Researcher: The target is a DUF1574 family protein from Parabacteroides goldsteinii: LETCHRNMIRRWVLSLHKIIQFCEDKQIQLILVTTPTWHSYYEHLDKHQLDQLLSTAKELDNNHENVFYFNFLKDDRFNDNDFKDGDHLSEDGAEKFTKILKDSIKHKLDIEL

The starting antibody Fv, with heavy (HC) and light (LC) chains each numbered sequentially: VH: EVQLVESGGGLVQPGGSLRLSCAASGFDISSSYMHWVRQAPGKGLEWVASIYPASGYKYYADSVKGRFTISADTSKNTAYLQMNSLRAEDTAVYYCAREDLYPPIGDAMDYWGQGTLVTVSS VL: DIQMTQSPSSLSASVGDRVTITCRASQSKGNNVAWYQQKPGKAPKLLIYSASLLQSGVPSRFSGSRSGTDFTLTISSLQPEDFATYYCQQNLGNRVTFGQGTKVEIK

The two are predicted to dock like this:
């Protein structure tokens, strides 16, 4: 079971590296995002796999100048009313997230959107 | 409740070795990045090494590459710095520090240990 | 190669003064600069992260800003407890660099 999950992660990372290289060649900034989920959802995720996935995404940011990772997984600006279920934002929650994401990108990259 | 406690410092001769430990409590080190930062007497801060325990990635300052090895034991919630081929210029207080994997803190060391003194002298 | 050039190396100021400390990064990747305060015999304390965001529990007289590769820490009205050494830090992920430090002393 763990070997199977590790192979899936490797395939995603290899594909992401291809995307990163393409963006780098075209001078495109790549934004990676982990969207918010409610605590009842992420508390049931495999902790070791989650930590590995999040740290691997951060490593892509760390090692590529054109990659910027934003992690909103446990962001406390989101509450019950922002979700229609544990891992899906409501319509109002999605609108709120879009504003937060836009502001985060502006702040990190020092640009106007 | 977050605490980092360094240990393993002491007096050692040039060419010797020491192993520093950073025992963490109040969080899982697998949910963070762990750093070693040193400060020579009367001098500024110098980053030494970092480890991402969940992914296993490690990074080192040029001044210590090949001589120091950072590691982590998540079952003991402890990070380590193995220092070999020590030189007089390695004399410093060694701090461990945490960088949280989860927001809101990003790219910053929000908790530091008290430091452990390493003295390299004949 | 990767450097944080911090200035000034020291300054003298009086309680109530506005203090400005600057760091220039040799490379830029967004707002990945932090500021730390260190008092003698103590570990550094995080003040500002992501160039301009205030750490919890840090007084609002501290602020950070960015212009290109120039980063600034400002203390709007210096208090007695603010006499300390300040460090900027850039975290590029695979390399972390501290500025040389700025000692803030009583005039």
């Amino acid at each position: 079971l763990e070997t199977c999950h590790r192979n899936m992660i490797r395939r995603w990372v290899l594909s992401l590296h291809k995307i990163i290289q393409f963006c780098e060649d075209k001078q495109i900034q790549l934004i990676l995002v982990t969207t918010p989920t409610w605590h009842s959802y992420y508390e049931h995720l495999d902790k070791h796999q989650l930590d590995q996935l999040l740290s691997t995404a951060k490593e892509l940011d760390n090692n590529h100048e054109n990659v910027f990772y934003f992690n909103f997984l446990k962001d406390d600006r989101f509450n019950d009313n922002d979700f229609k279920d544990g891992d899906h934002l409501s319509e109002d929650g999605a609108e709120k997230f879009t504003k937060i994401l836009k502001d985060s990108i502006k702040h990190k990259l020092d640009i106007e959107l | 409740e977050v605490q980092l406690v360094e240990s393993g410092g002491g007096l050692v001769q040039p060419g010797g070795s020491l192993r520093l430990s950073c025992a963490a409590s109040g969080f899982d080190i697998s949910s963070s990045y762990m750093h070693w930062v040193r400060q020579a007497p009367g001098k500024g801060l110098e980053w030494v090494a970092s480890i991402y325990p969940a992914s296993g990635y490690k990074y080192y300052a040029d001044s210590v590459k090949g001589r120091f090895t950072i590691s982590a034991d998540t079952s003991k919630n402890t990070a380590y710095l193995q220092m070999n081929s020590l030189r007089a210029e390695d004399t410093a207080v060694y701090y461990c520090a945490r960088e949280d994997l989860y927001p809101p803190i990003g790219d910053a060391m929000d908790y530091w240990g008290q430091g452990t003194l390493v003295t390299v002298s004949s | 190669d990767i450097q944080m050039t911090q200035s000034p190396s020291s300054l003298s100021a009086s309680v109530g003064d506005r203090v400005t400390i600057t760091c220039r990064a040799s490379q830029s990747k967004g707002n990945n600069v932090a500021w730390y305060q260190q008092k003698p015999g103590k570990a550094p304390k995080l003040l500002i992260y992501s160039a301009s965001l205030l750490q919890s529990g840090v007084p609002s007289r501290f602020s950070g800003s960015r212009s290109g590769t120039d980063f600034t820490l400002t203390i709007s009205s210096l208090q007695p407890e603010d006499f300390a050494t300040y460090y900027c830090q850039q975290n590029l992920g695979n390399r972390v660099t501290f500025g040389q430090g700025t000692k803030v002393e009583i005039k």

Modeller: All structures and effects on binding here are a prediction model's presumably reasonable guesses, not measurements.

Researcher: What does HC L101T + LC N31Y do?

Modeller: Predicted affinity decreases sharply. Originally, HC L101 rests against target L54, while LC N31 hydrogen-bonds to target H107 and, backbone to backbone, K108. The candidate cannot be placed reliably, and neither swap can be blamed alone.

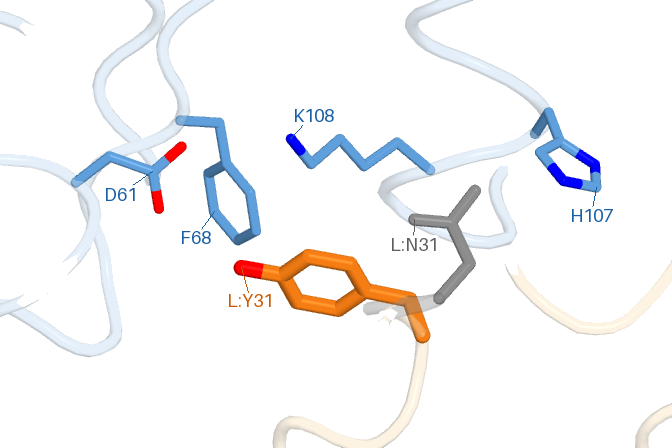
LC N31Y (old side chain gray, new orange) is shown with target D61, F68, H107 and K108 (blue). In every panel, a dashed line is a polar contact in that particular model; the discussion ignores those that don't recur across predictions.

Researcher: And HC Y102S + LC S52G?

Modeller: Predicted binding is about unchanged, so the starting design remains our template. HC S102 gives up tyrosine's contacts with target D51, L54 and K74, and LC G52 loses a faint touch on target H107. The binder shifts, bringing HC P103 against target F70 and F72, which may compensate.

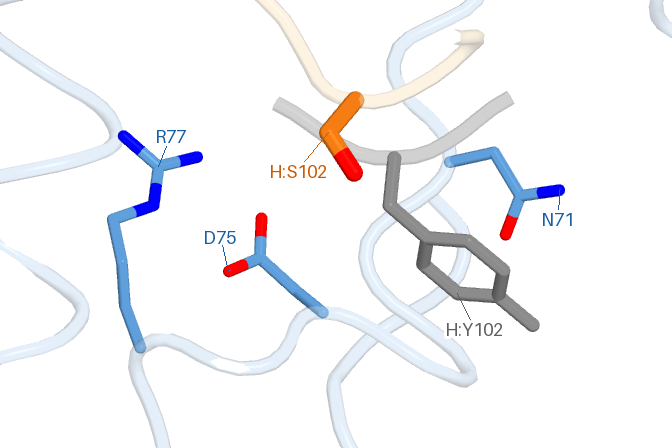
HC Y102S is shown with target N71, D75 and R77, the old binder overlaid on the new pose.

Researcher: What about HC P104V + LC N32Y?

Modeller: This candidate outperforms in silico and becomes the template. Neither old residue has a steady target partner. Now HC V104 lies against target F72 and D75, while LC Y32 meets target F68 and K108 and hydrogen-bonds to D61. Either swap may help by covering unused surface.

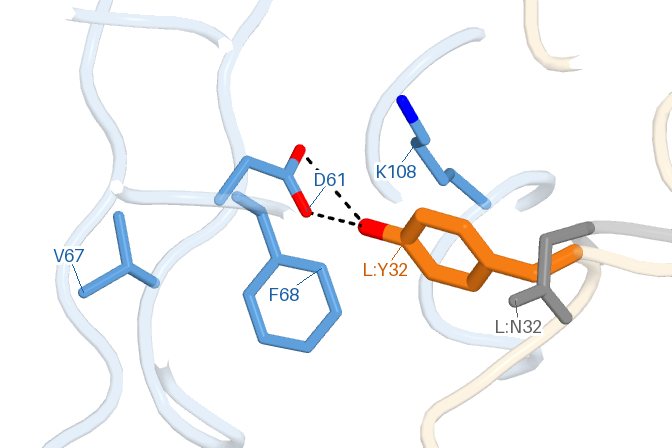
LC N32Y is shown with target D61, V67, F68 and K108.

Researcher: How does LC N31F + G93A fare?

Modeller: Predicted binding is much weaker. Phenylalanine cannot make LC N31's side-chain hydrogen bond to the target H107 backbone, while LC G93 only grazes target N62. Losing that bond may matter, but there is no reliable pose to check.

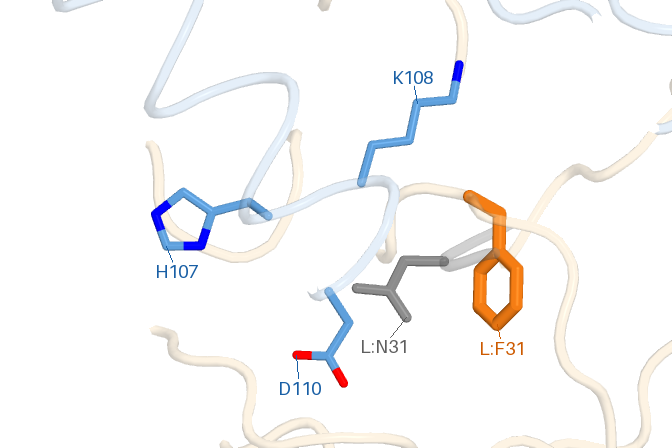
LC N31F is shown with target H107, K108 and D110.

Researcher: And LC G93K alone?

Modeller: Predicted affinity increases, and the swap joins the template. Unlike glycine, lysine reaches far enough to form a salt bridge with target D61 and hydrogen bonds to the backbone of D61, H64 and V67. Its positive tip probably suits this cluster of oxygens.

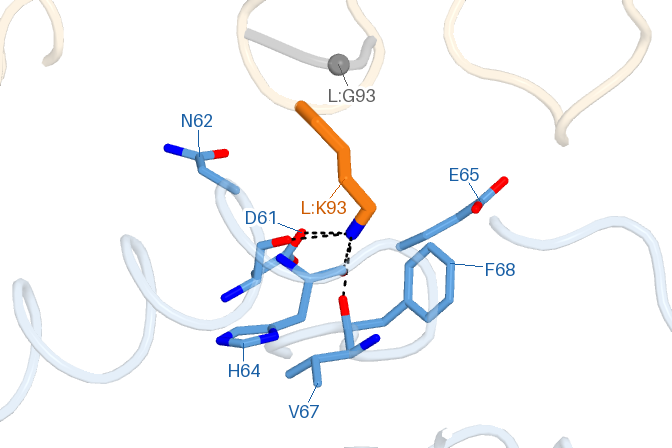
LC G93K is shown with target D61, H64 and V67, the old binder overlaid on the new pose.

Researcher: What comes of HC S31T?

Modeller: It is expected to make little difference, and the template stays. Serine has no steady contact here, and threonine, just a methyl larger, merely brushes target K47 and D51.

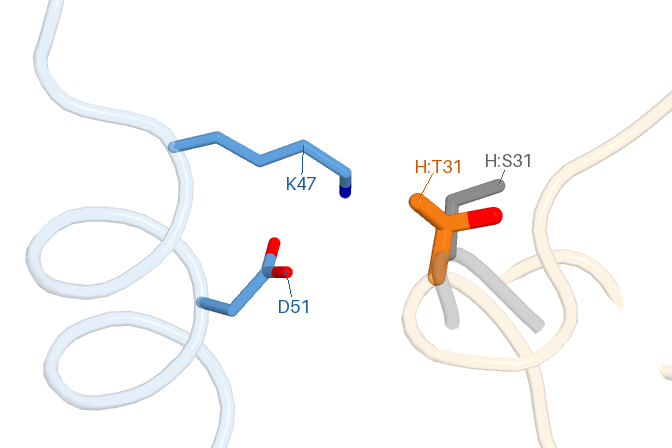
HC S31T is shown with target K47 and D51.

Researcher: How about HC Y52W + HC D100S + LC L53Y?

Modeller: Predicted binding is stronger, and all three carry forward. HC W52 keeps tyrosine's contacts with target S55 and K58 and adds L54. LC Y53 settles against target H107, which leucine only skims. HC position 100 has no steady contact either way. Broader aromatic surfaces may explain the gain, but no swap is isolated.

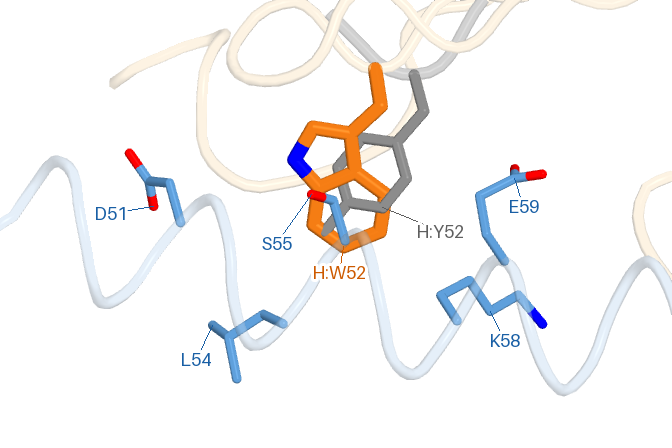
HC Y52W is shown with target L54, S55 and K58.

Researcher: What does HC Y59M do?

Modeller: It is expected to hurt. Tyrosine lies against target E59 and N62 and hydrogen-bonds to both, whereas methionine holds neither, presumably for want of the ring and hydroxyl.

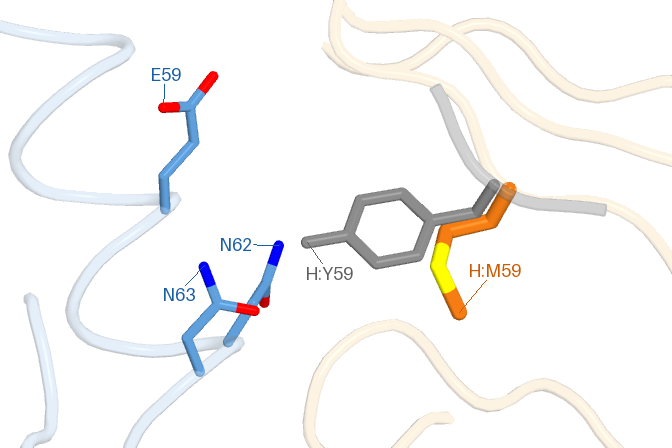
HC Y59M is shown with target E59, N62 and N63.

Researcher: And HC Y57D + LC Y53F?

Modeller: The pair underperforms badly in silico. At HC 57, a ring against target S55 and E59 becomes a negative charge beside that glutamate, which also loses its hydrogen bonds from HC Y33 and Y59. LC F53 still contacts target H107, so repulsion is the likelier cause.

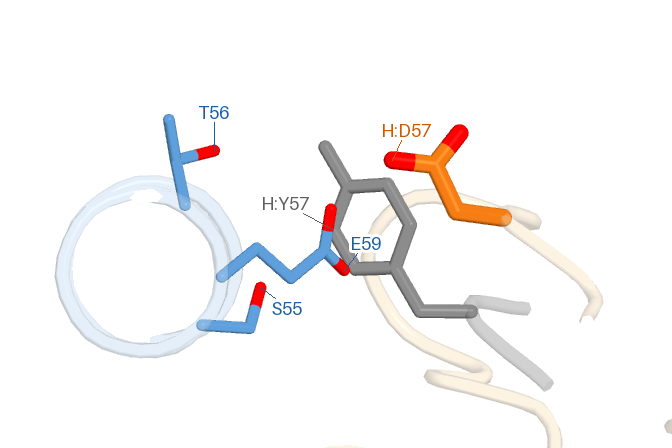
HC Y57D is shown with target S55, T56 and E59.

Researcher: What happens with HC W52N + LC Y32Q?

Modeller: Predicted affinity decreases. HC N52 trades tryptophan's broad packing for hydrogen bonds to target S55 and E59. LC Q32 keeps target K108 but loses L109, and the binder shifts. Small polar groups seem poor substitutes for one or both rings.

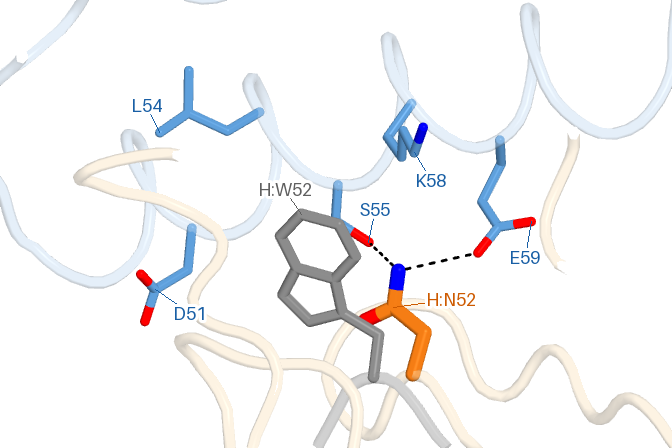
HC W52N is shown with target L54, S55, K58 and E59.

Researcher: And with HC D28W + LC Y32K?

Modeller: Predicted binding is far weaker. HC W28 still touches target K47 but loses aspartate's salt bridge. In a shifted pose, LC K32 leaves target K108 and L109 and pairs with D61, close to the positive K58. Either change in charge could be costly.

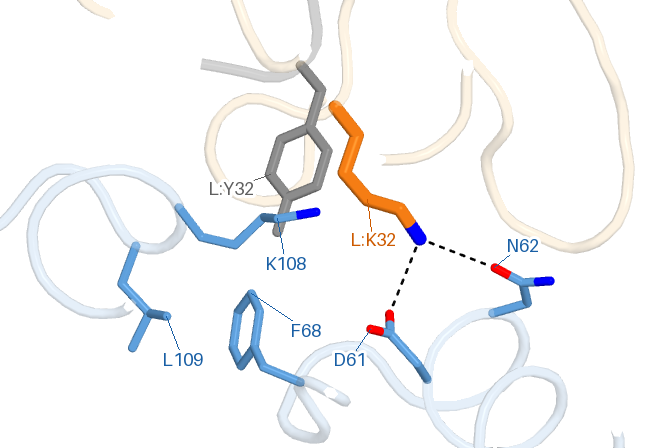
LC Y32K is shown with target D61, K108 and L109.

Researcher: What about LC Y32M?

Modeller: It underperforms the template in silico. Methionine contacts target H107 and K108 instead of K108 and L109, and neighbouring LC N31 loses its hold on target H107. A flexible chain may support this loop less well than tyrosine.

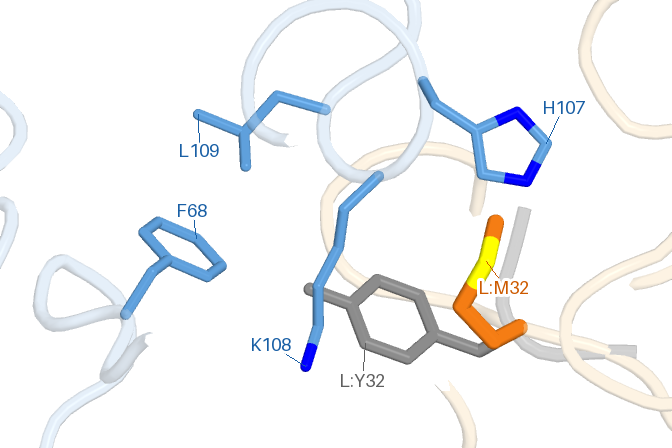
LC Y32M is shown with target H107, K108 and L109.

Researcher: How does HC D28G + HC Y57W + LC Y32F fare?

Modeller: Together they are expected to hurt. HC G28 loses the salt bridge to target K47. HC W57 gains a hydrogen bond to target E59 as HC Y33 loses one. LC F32 retains target K108 and L109 and adds F68, so the cost may lie in the heavy chain.

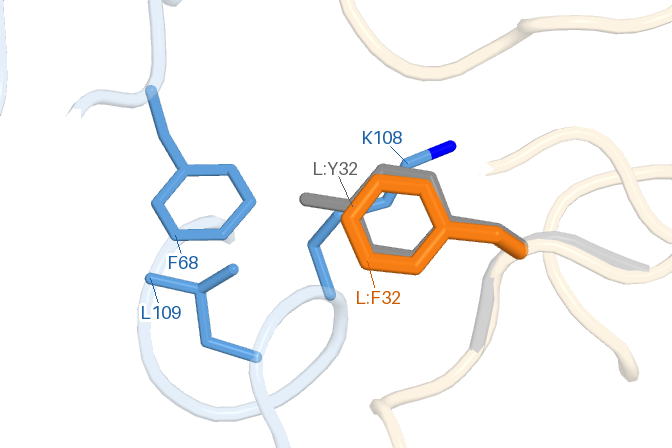
LC Y32F is shown with target F68, K108 and L109.

Researcher: And LC Y32N?

Modeller: Predicted affinity decreases steeply. Asparagine reaches target K108 but no longer L109, and LC N31 and S50 lose their hydrogen bonds to target K108. The short side chain seems to unsettle the surrounding patch.

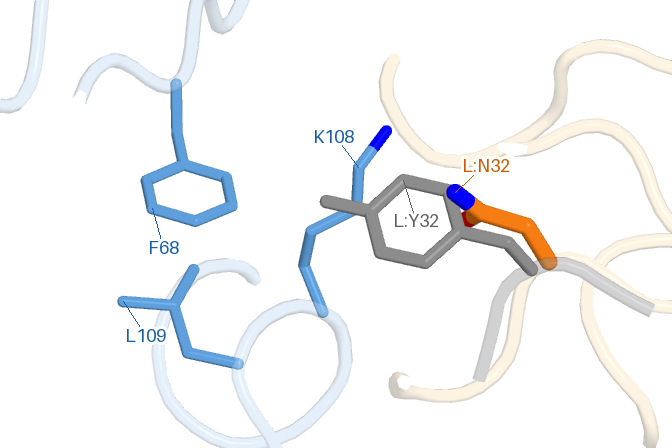
LC Y32N is shown with target F68, K108 and L109.

Researcher: What does HC G106S + LC S50L do?

Modeller: The pair is expected to help and enters the template. LC L50 keeps its backbone hydrogen bond to target H107 and replaces serine's bond to K108 with packing, perhaps along the lysine's hydrocarbon stem. HC S106 loses glycine's faint touch on target K108. These contacts do not clearly explain the gain.

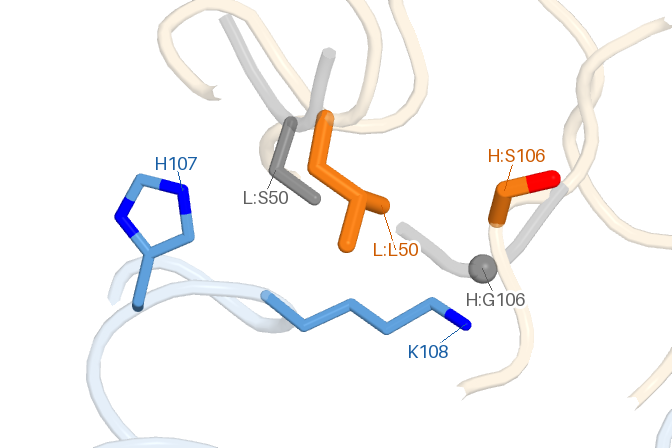
LC S50L + HC G106S is shown with target H107 and K108.

Researcher: Which design is best overall?

Modeller: That candidate, whose predicted binding is far stronger than the starting design's. It carries HC Y52W + D100S + P104V + G106S and LC N32Y + S50L + L53Y + G93K.

Its sequence is: VH: EVQLVESGGGLVQPGGSLRLSCAASGFDISSSYMHWVRQAPGKGLEWVASIWPASGYKYYADSVKGRFTISADTSKNTAYLQMNSLRAEDTAVYYCARESLYPVISDAMDYWGQGTLVTVSS VL: DIQMTQSPSSLSASVGDRVTITCRASQSKGNYVAWYQQKPGKAPKLLIYLASYLQSGVPSRFSGSRSGTDFTLTISSLQPEDFATYYCQQNLKNRVTFGQGTKVEIK

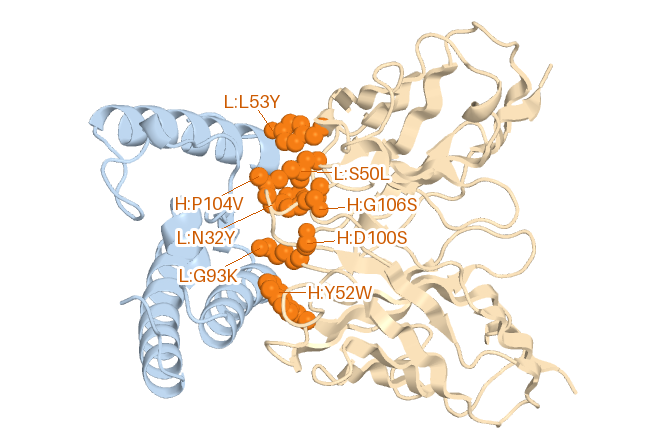
The final complex shows the target in pale blue, the binder in pale orange and changed side chains as orange spheres.

Researcher: So what does this target want from a binder?

Modeller: The predictions favor aromatics at HC 33, 52, 57 and 59 along the target helix from L54 to N62, with HC Y33 and Y59 supplying hydrogen bonds. They also favor complementary charges: HC D28 against target K47, HC D107 against target K58 and K108, and LC K93, the only gain isolated to one swap, against target D61.

Around target H107 and K108, they favor asparagine at LC 31 and tyrosine at LC 32, and less certainly leucine at LC 50 and a ring at LC 53. They argue against methionine at HC 59 and nonaromatic residues at LC 32. From combined swaps only, they also suggest avoiding an acid beside target E59, bulky rings at LC 31 and loss of the acid at HC 28.